Engineer: The target is a carbonic anhydrase from Flavobacterium, possibly just one domain: MKIYSIGLLLLSMVVTSCNDALQQTPTLSNIDKLTSGNERFLNNRSVHLHQDKAAVIANEKAQHPFAVIITCADSRVSPEIVFDQGIGDLFVIRNAGNLMSDFAMGSVEYAVEHLNTKLVVVLGHTECGAIKAFVEDEESTEKHPAHGHISTIIETIKKEDEEKNVPRPHKEHLNECVIANIKHSTHQILANAFIDQKEIQVVPMLYDIHTGRVSLIK

The starting design is a 69-residue minibinder: SDEEAEERDIAEINAVYDEPAAELAGVEGLSDYEKREKIAEAHAIVVREVNKRREKREERRERRERGER

The two are predicted to dock like this:
């Protein structure tokens, strides 16, 4: 009974939208586009808009992404796929641990200032390798002076105040450390004096590698 | 139960995709792209409402775990 009644209501909404499209269609938020795209992905109902030659041609002269996604370089976290978005939809910044380096921050500033992008998402993921490396280094008493630039990643995470608030031992609280790092990157963007904070929304999110679900943090 | 509520929410989301997609399949005057766009829009409206329900269930669960009512 409830499913049948819901189906009739939803069909009526689709027919009404066809008849009154642009003038009466409710405006969906850019967050709604991401969460609904992830729900399609989770349920094998992806619509794959903007994933063809027509999208290439439509964006050949300029890009107009509706969101900046700062995320991990982890091969399991592909923003366009997990959000069911396409060419021209997202401005994607990726590195190990979704860290806000100077280049990552400059990329955010570029999208906000020059592309007028109003939504900025910090998308981390469960069992992040950079966070695992940080936690493993804390448990070690050995010095590793020849770590190369992986040590830069670990030392960056060690300095995050949000990590200091995670209960110890951190190896038993890995996902809390993951969330603390997402919050740190989010706070860095919110504290950036070169971004007009009145013009944007900054949203922390978590991708669960076991289920494929993206959740808003807080 | 919260599991039963989630199953109903998933069924509601799927109904939006399956029924309107079938209805739109034979409609002339709309391109394939336009039909997919309308399905995605209808789906997003329903998912927004389902997410509000999920938030309320999570808040109640957290209150019970803290001993609040």
């Amino acid at each position: 009974m409830k499913i049948y009644s819901i189906g009739l209501l939803l069909l009526s909404m689709v027919v009404t939208s066809c008849n009154d499209a642009l003038q009466q269609t409710p405006t969906l938020s850019n967050i709604d586009k991401l969460t609904s795209g992830n729900e399609r992905f989770l349920n094998n109902r992806s619509v794959h808009l903007h994933q063809d030659k027509a999208a290439v041609i439509a964006n050949e002269k300029a890009q107009h992404p509706f969101a900046v996604i700062i995320t991990c370089a982890d091969s399991r976290v592909s923003p366009e796929i997990v959000f069911d978005q396409g060419i021209g939809d997202l401005f994607v910044i990726r590195n190990a641990g979704n860290l806000m380096s100077d280049f990552a921050m400059g990329s955010v500033e570029y999208a906000v200032e020059h592309l007028n992008t109003k939504l900025v998402v910090v998308l981390g993921h469960t069992e992040c390798g950079a966070i695992k490396a940080f936690v493993e280094d804390e448990e070690s008493t050995e010095k590793h002076p020849a770590h190369g630039h992986i040590s830069t990643i670990i030392e960056t995470i060690k300095k995050e105040d949000e990590e200091k608030n995670v209960p110890r031992p951190h190896k038993e609280h890995l996902n809390e450390c993951v969330i603390a790092n997402i919050k740190h990157s989010t706070h860095q963007i919110l504290a950036n004096a070169f971004i007009d904070q009145k013009e944007i929304q900054v949203v922390p999110m978590l991708y669960d590698i076991h289920t494929g679900r993206v959740s808003l943090i807080k | 139960s919260d599991e039963e509520a989630e199953e109903r929410d998933i069924a509601e989301i799927n109904a939006v995709y399956d029924e309107p997609a079938a209805e739109l399949a034979g409609v002339e005057g709309l391109s394939d792209y336009e039909k997919r766009e309308k399905i995605a829009e209808a789906h997003a409206i329903v998912v927004r409402e389902v997410n509000k329900r999920r938030e309320k269930r999570e808040e109640r669960r957290e209150r019970r775990e803290r001993g609040e009512r």

Where do they meet?

Analyst: Two binder helices face a site that includes the target's Leu28, its helical stretch from Asp32 to Asn43, and its loop from Arg45 to His50. All structures and binding outcomes here are computed predictions, with nothing measured experimentally.

Engineer: What does the mutant Tyr17Arg/Asp18Asn/Arg36Phe do?

Analyst: Predicted affinity decreases sharply. Originally, Tyr17 lies against the target's Arg45 and Val47, Asp18 forms a salt bridge with Arg45, and Arg36 hydrogen-bonds to the loop's backbone. The mutant has no reliable pose. Arginine might repel Arg45, asparagine lacks charge and phenylalanine lacks those hydrogen bonds, but their effects cannot be separated.

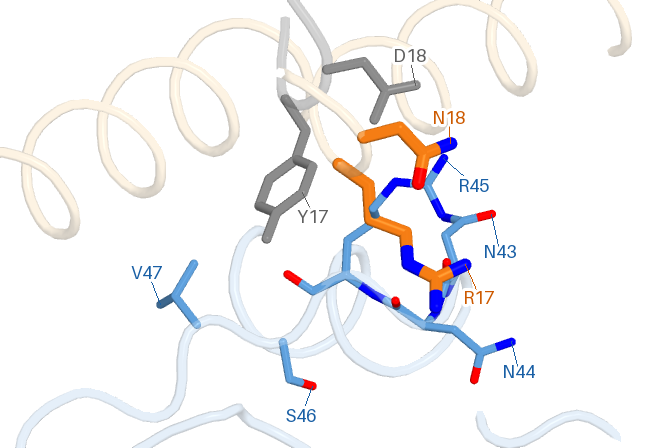
Tyr17Arg and Asp18Asn are overlaid on the earlier pose near target Arg45 and Val47, with old side chains gray, new ones orange and target residues blue. These views use one predicted model apiece and draw its polar contacts as dashes; some don't hold up in repeat predictions, and the text doesn't count them.

Engineer: And Glu12Ile, in the first helix?

Analyst: Computed binding is about unchanged. Glutamate grazes the target's Leu10, whereas isoleucine rests on its Val14. The binder shifts and gains contacts, including a hydrogen bond from Asn14 to target Arg45, without a net benefit.

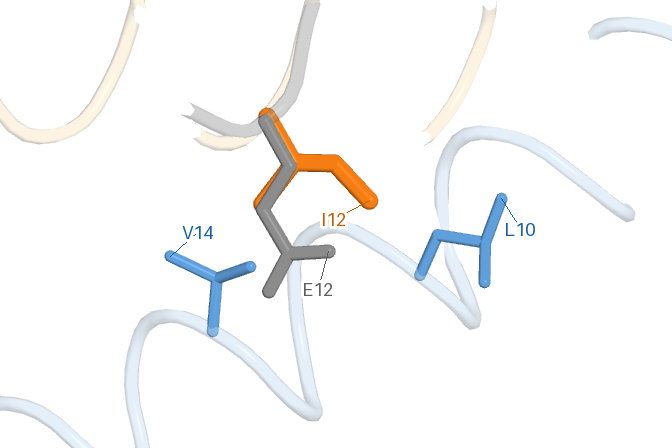
Glu12Ile appears near target Leu10 and Val14, with the old binder overlaid on the new pose.

Engineer: What about Glu28Lys/Asp32Glu/His43Glu?

Analyst: That is expected to hurt badly. The binder's Glu28 and Asp32 have no lasting target contacts, but His43 nestles against the target's Ser36, Glu39 and Arg40. The mutant cannot be placed with confidence. An acid beside target Glu39 is a plausible cause, though that substitution is not isolated.

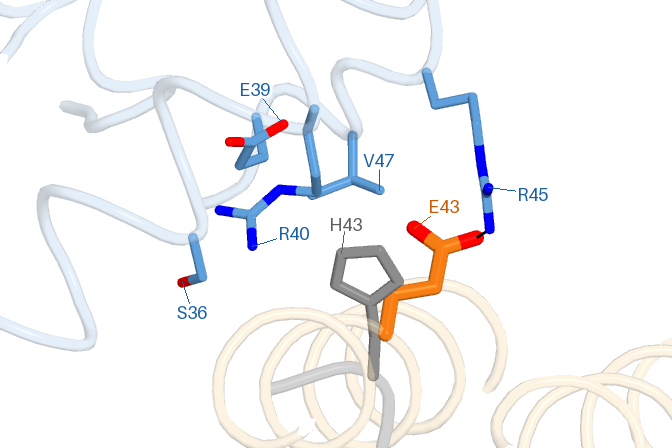
His43Glu is shown with target Ser36, Glu39 and Arg40.

Engineer: How does Ala40Gly fare, in the second helix?

Analyst: It is predicted to weaken binding. Alanine lightly touches the target's Arg40, Val47 and Leu49, and with glycine the pose becomes uncertain. The methyl group may fill a small space while helping keep the helix stable.

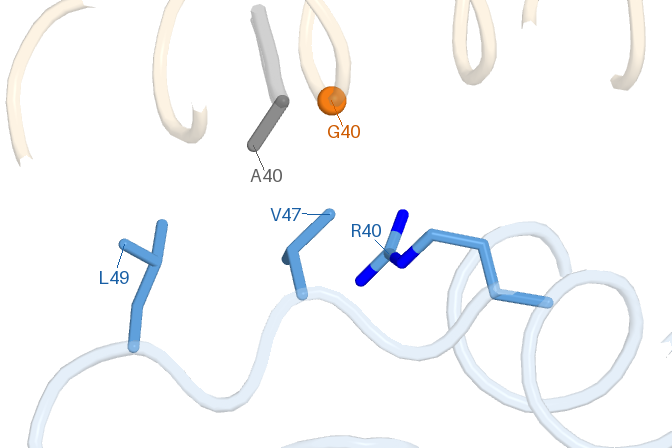
Ala40Gly is shown with target Arg40, Val47 and Leu49.

Engineer: And Glu6Asp, near the binder's N-terminus?

Analyst: Computed binding goes down. Glu6 only brushes the target's Arg213, and the shorter aspartate leaves no dependable pose. So faint a contact does not readily explain the loss.

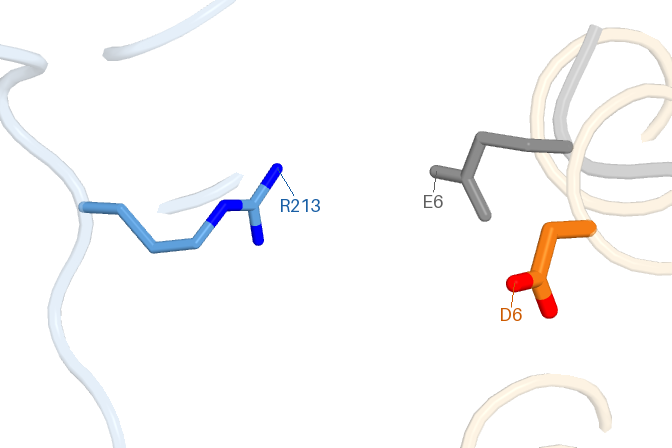
Glu6Asp is shown with target Arg213.

Engineer: What comes of Ala42Leu?

Analyst: Predicted affinity holds about level. Alanine has no regular partner, while leucine reaches the target's Leu10. However, the binder moves and Asp18 loses its salt bridge to target Arg45, so gain and loss may cancel.

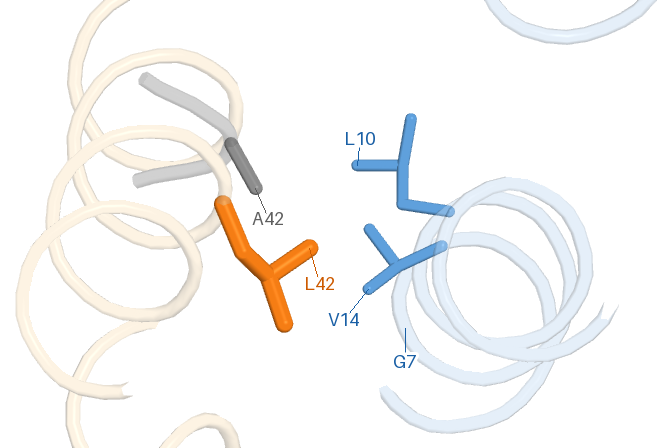
Ala42Leu is shown with target Gly7, Leu10 and Val14.

Engineer: What about Ala44Pro?

Analyst: Computed binding goes down steeply. Ala44 sits against the target's Leu28, and the mutant has no trustworthy placement. Proline cannot donate a backbone hydrogen bond, so it probably distorts the second helix where that helix meets the target.

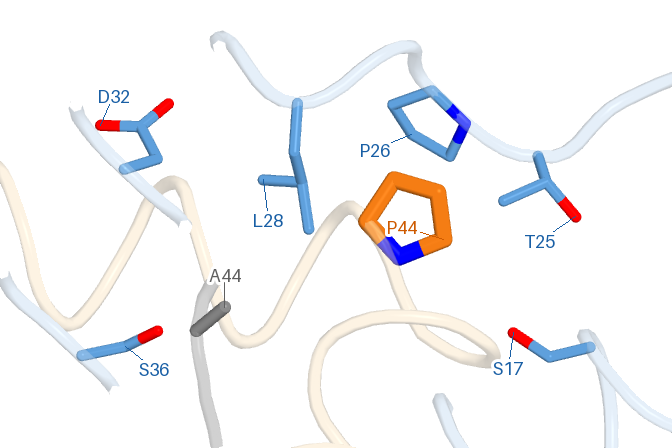
Ala44Pro is overlaid on the earlier pose near target Leu28, Asp32 and Ser36.

Engineer: And Glu6Lys?

Analyst: This is expected to hurt. The light touch on target Arg213 again gives way to an uncertain pose. Repulsion is conceivable, but aspartate keeps the negative charge and also loses ground, so charge alone cannot explain the preference for glutamate.

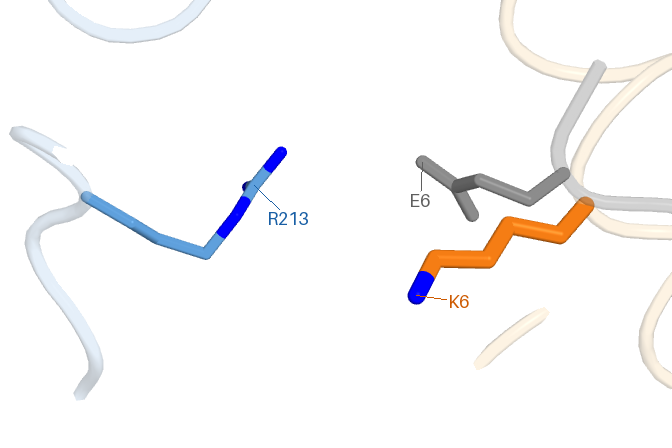
Glu6Lys is shown with target Arg213.

Engineer: What does Ile45Trp do?

Analyst: It leaves predicted affinity much the same. Tryptophan keeps isoleucine's contact with target Leu28 and adds target Pro26, while the binder's Glu37 settles against target Leu49. There seems to be room for bulk here, but little reward.

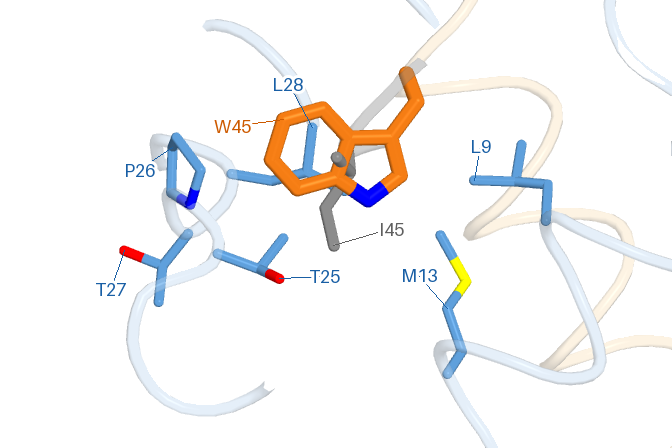
Ile45Trp is shown with target Pro26, Thr27 and Leu28.

Engineer: And Arg36Tyr?

Analyst: Predicted affinity decreases. Arg36 hydrogen-bonds to the backbone of the target's Val47 and His48 and lies along Val47 and Leu49. With tyrosine, no clear pose emerges. This single substitution shows that Arg36 matters, probably because a long, flexible hydrogen-bond donor reaches backbone carbonyls that a stiff ring cannot.

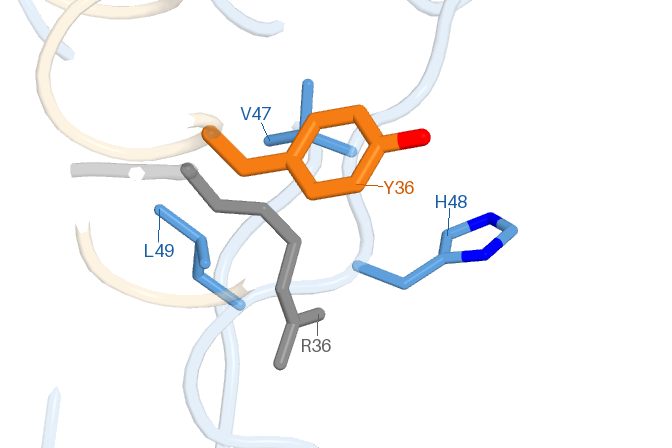
Arg36Tyr is shown with target Val47, His48 and Leu49.

Engineer: How about Asn14His/Arg36Ile/Glu37Ser?

Analyst: Together they are predicted to weaken binding greatly. Beforehand, Asn14 skims the target's Asn43 and Arg45, and Glu37 skims its Leu49. Afterwards the binder's position is unresolved. Isoleucine cannot make Arg36's hydrogen bonds, which fits the other losses at that position, though the accompanying substitutions may contribute.

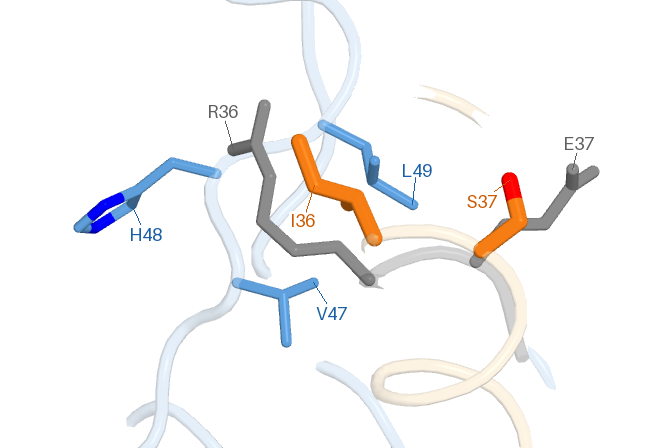
Arg36Ile and Glu37Ser are overlaid on the earlier pose near target Val47, His48 and Leu49.

Engineer: And Val16Ile/Glu19Phe/Glu37Asn?

Analyst: Computed binding goes down. Val16 rests on the target's Leu10, while Glu19 and Glu37 just reach its Gly7 and Leu49, respectively. The mutant lacks a convincing pose, and those contacts do not reveal which substitution is responsible.

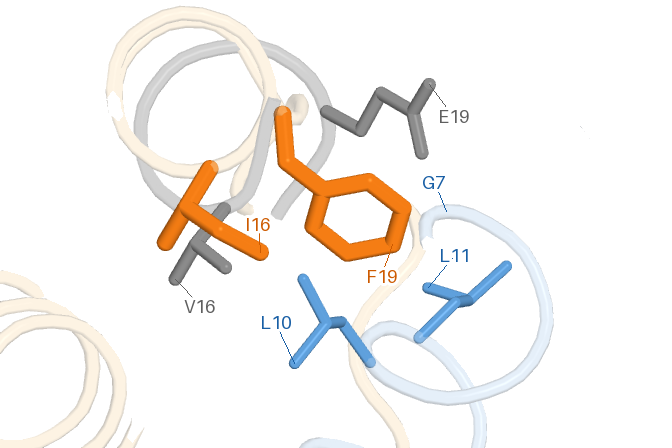
Val16Ile and Glu19Phe are overlaid on the earlier pose near target Gly7, Leu10 and Leu11.

Engineer: What happens with Ile13Met?

Analyst: Predicted affinity increases, and this becomes the best design so far. Both side chains lie against the target's Glu39, so no new partner explains the gain. Unbranched, flexible methionine may fit the carbon portion of that glutamate more closely, and it generally suits helices well. The substitution is carried forward.

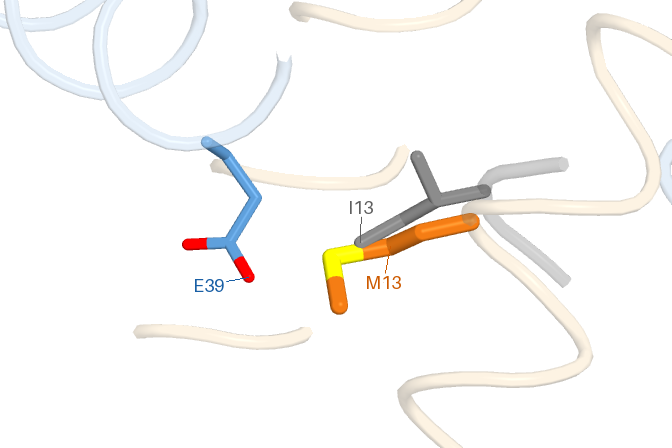
Ile13Met is shown with target Glu39.

Engineer: From that design, what does Glu12Tyr/Met13Tyr/Glu23His do?

Analyst: It is expected to hurt severely. In the best design so far, Glu12 contacts the target's Ile6, Met13 its Glu39, and Glu23 only the edge of its Leu11. The mutant has no reliable placement. A rigid ring may crowd position 13, but the blame could be shared.

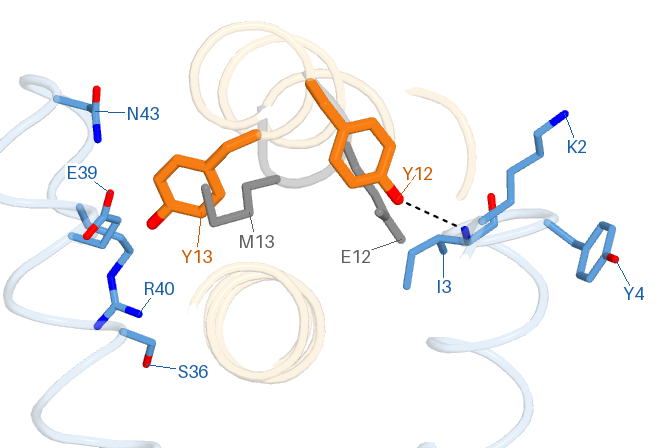
Met13Tyr and Glu12Tyr are shown with target Tyr4, Ser36, Glu39 and Arg40.

Engineer: And Glu12Gln?

Analyst: Computed binding hardly moves. Glutamine lies against the target's Ile6 just as glutamate does, suggesting that this contact does not need a charge. The design with only Ile13Met remains the reference.

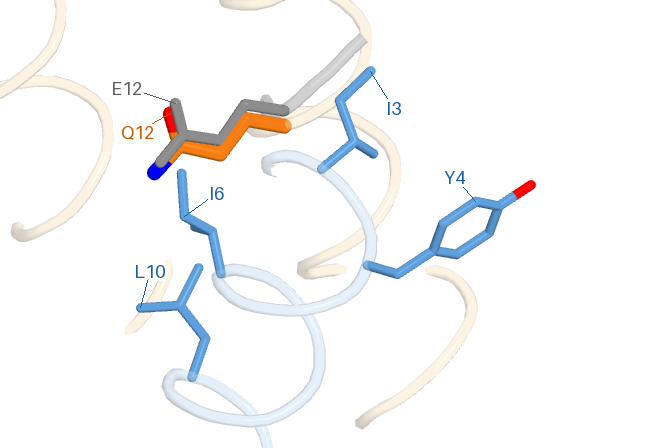
Glu12Gln is shown with target Ile6 and Leu10.

Engineer: What about Lys38Arg, in the second helix?

Analyst: It is expected to make no real difference, and is not kept. Neither side chain holds a contact with the target, and both carry a positive charge.

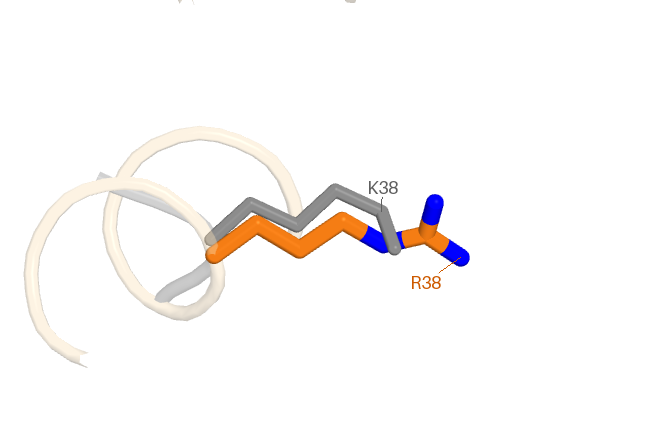
Lys38Arg is shown with no target residue near enough to draw.

Engineer: And Ala40Tyr?

Analyst: Predicted affinity decreases dramatically. Alanine's slight contacts with the target's Arg40, Val47 and Leu49 give way to an ill-defined pose. Tyrosine is probably too large. Since glycine also does worse, the space seems suited to about a methyl group.

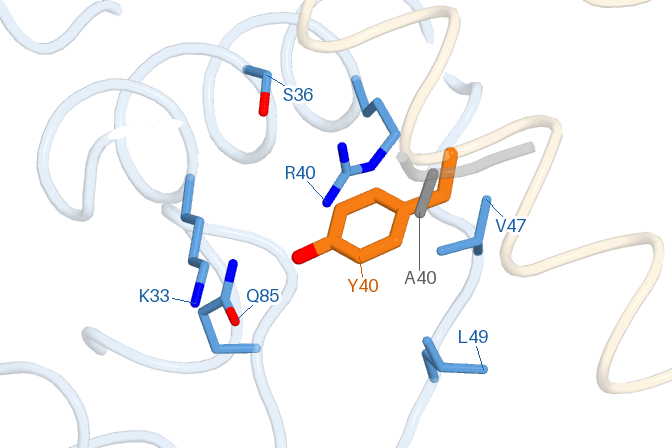
Ala40Tyr is shown with target Ser36, Arg40, Val47 and Leu49.

Engineer: What does Glu12Gln/Pro20Thr/Lys38Arg do?

Analyst: It is predicted to strengthen binding greatly, and all three substitutions are kept. Gln12 leaves the target's Ile6, Arg38 stays clear of the target, and position 20 trades a light touch on target Leu10 for one on Leu11. The binder shifts, bringing Asn14 against target Asn43 and Tyr17 against target Val47, while Asn51 gains a hydrogen bond to target Thr35.

Replacing proline may relax the first helix and allow this fit. The other two substitutions are neutral individually, but Pro20Thr never appears alone, so the gain belongs to the combination.

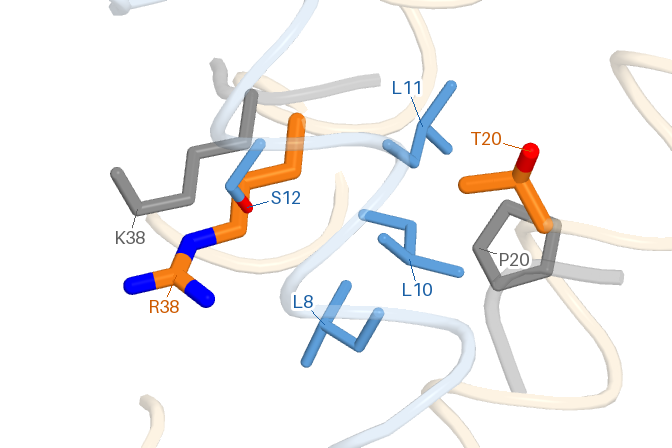
Pro20Thr and Lys38Arg are shown with target Leu8, Leu10, Leu11 and Ser12.

Engineer: Which design is best overall?

Analyst: That one, carrying Glu12Gln/Ile13Met/Pro20Thr/Lys38Arg relative to the start. Its predicted affinity is far higher than the starting design's, and its interface is modelled with confidence.

Its sequence is: SDEEAEERDIAQMNAVYDETAAELAGVEGLSDYEKRERIAEAHAIVVREVNKRREKREERRERRERGER

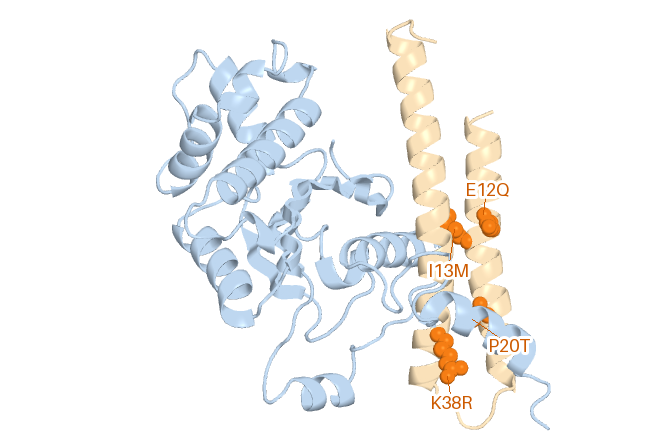
The whole final complex shows the target in pale blue, the binder in pale orange and the side chains that differ from the start as orange spheres.

Engineer: So what does this target want from a binder?

Analyst: The predictions favor a grip on its loop that combines hydrogen bonds with packing. Binder Arg36 supplies a long donor to the backbone of target Val47 and His48, and a small Ala40 fits against Val47. Asn14, aromatic Tyr17 and acidic Asp18 surround target Arg45. Tyr33 covers target Leu49 and hydrogen-bonds to His50.

Along the target's helix, they favor flexible, hydrophobic Met13 against Glu39, with binder His43 and Val47 lying across Ser36 and Glu39, and Ala44 meeting target Leu28. Binder Asn51 hydrogen-bonds to target Thr35, while Arg48, Arg54 and Glu62 form salt bridges with target Asp32, Glu39 and Lys218, respectively. Many of these roles rest on modelled contacts rather than single substitutions.

The predictions argue against replacing the binder's Arg36 or Glu6, putting glycine or a bulky ring at position 40, or placing proline at 44. Extra hydrophobic contact at 12, 42 or 45 brings no clear benefit. They favor keeping Gln12, Thr20 and Arg38 together with Met13, on helices regular enough to seat the main contacts.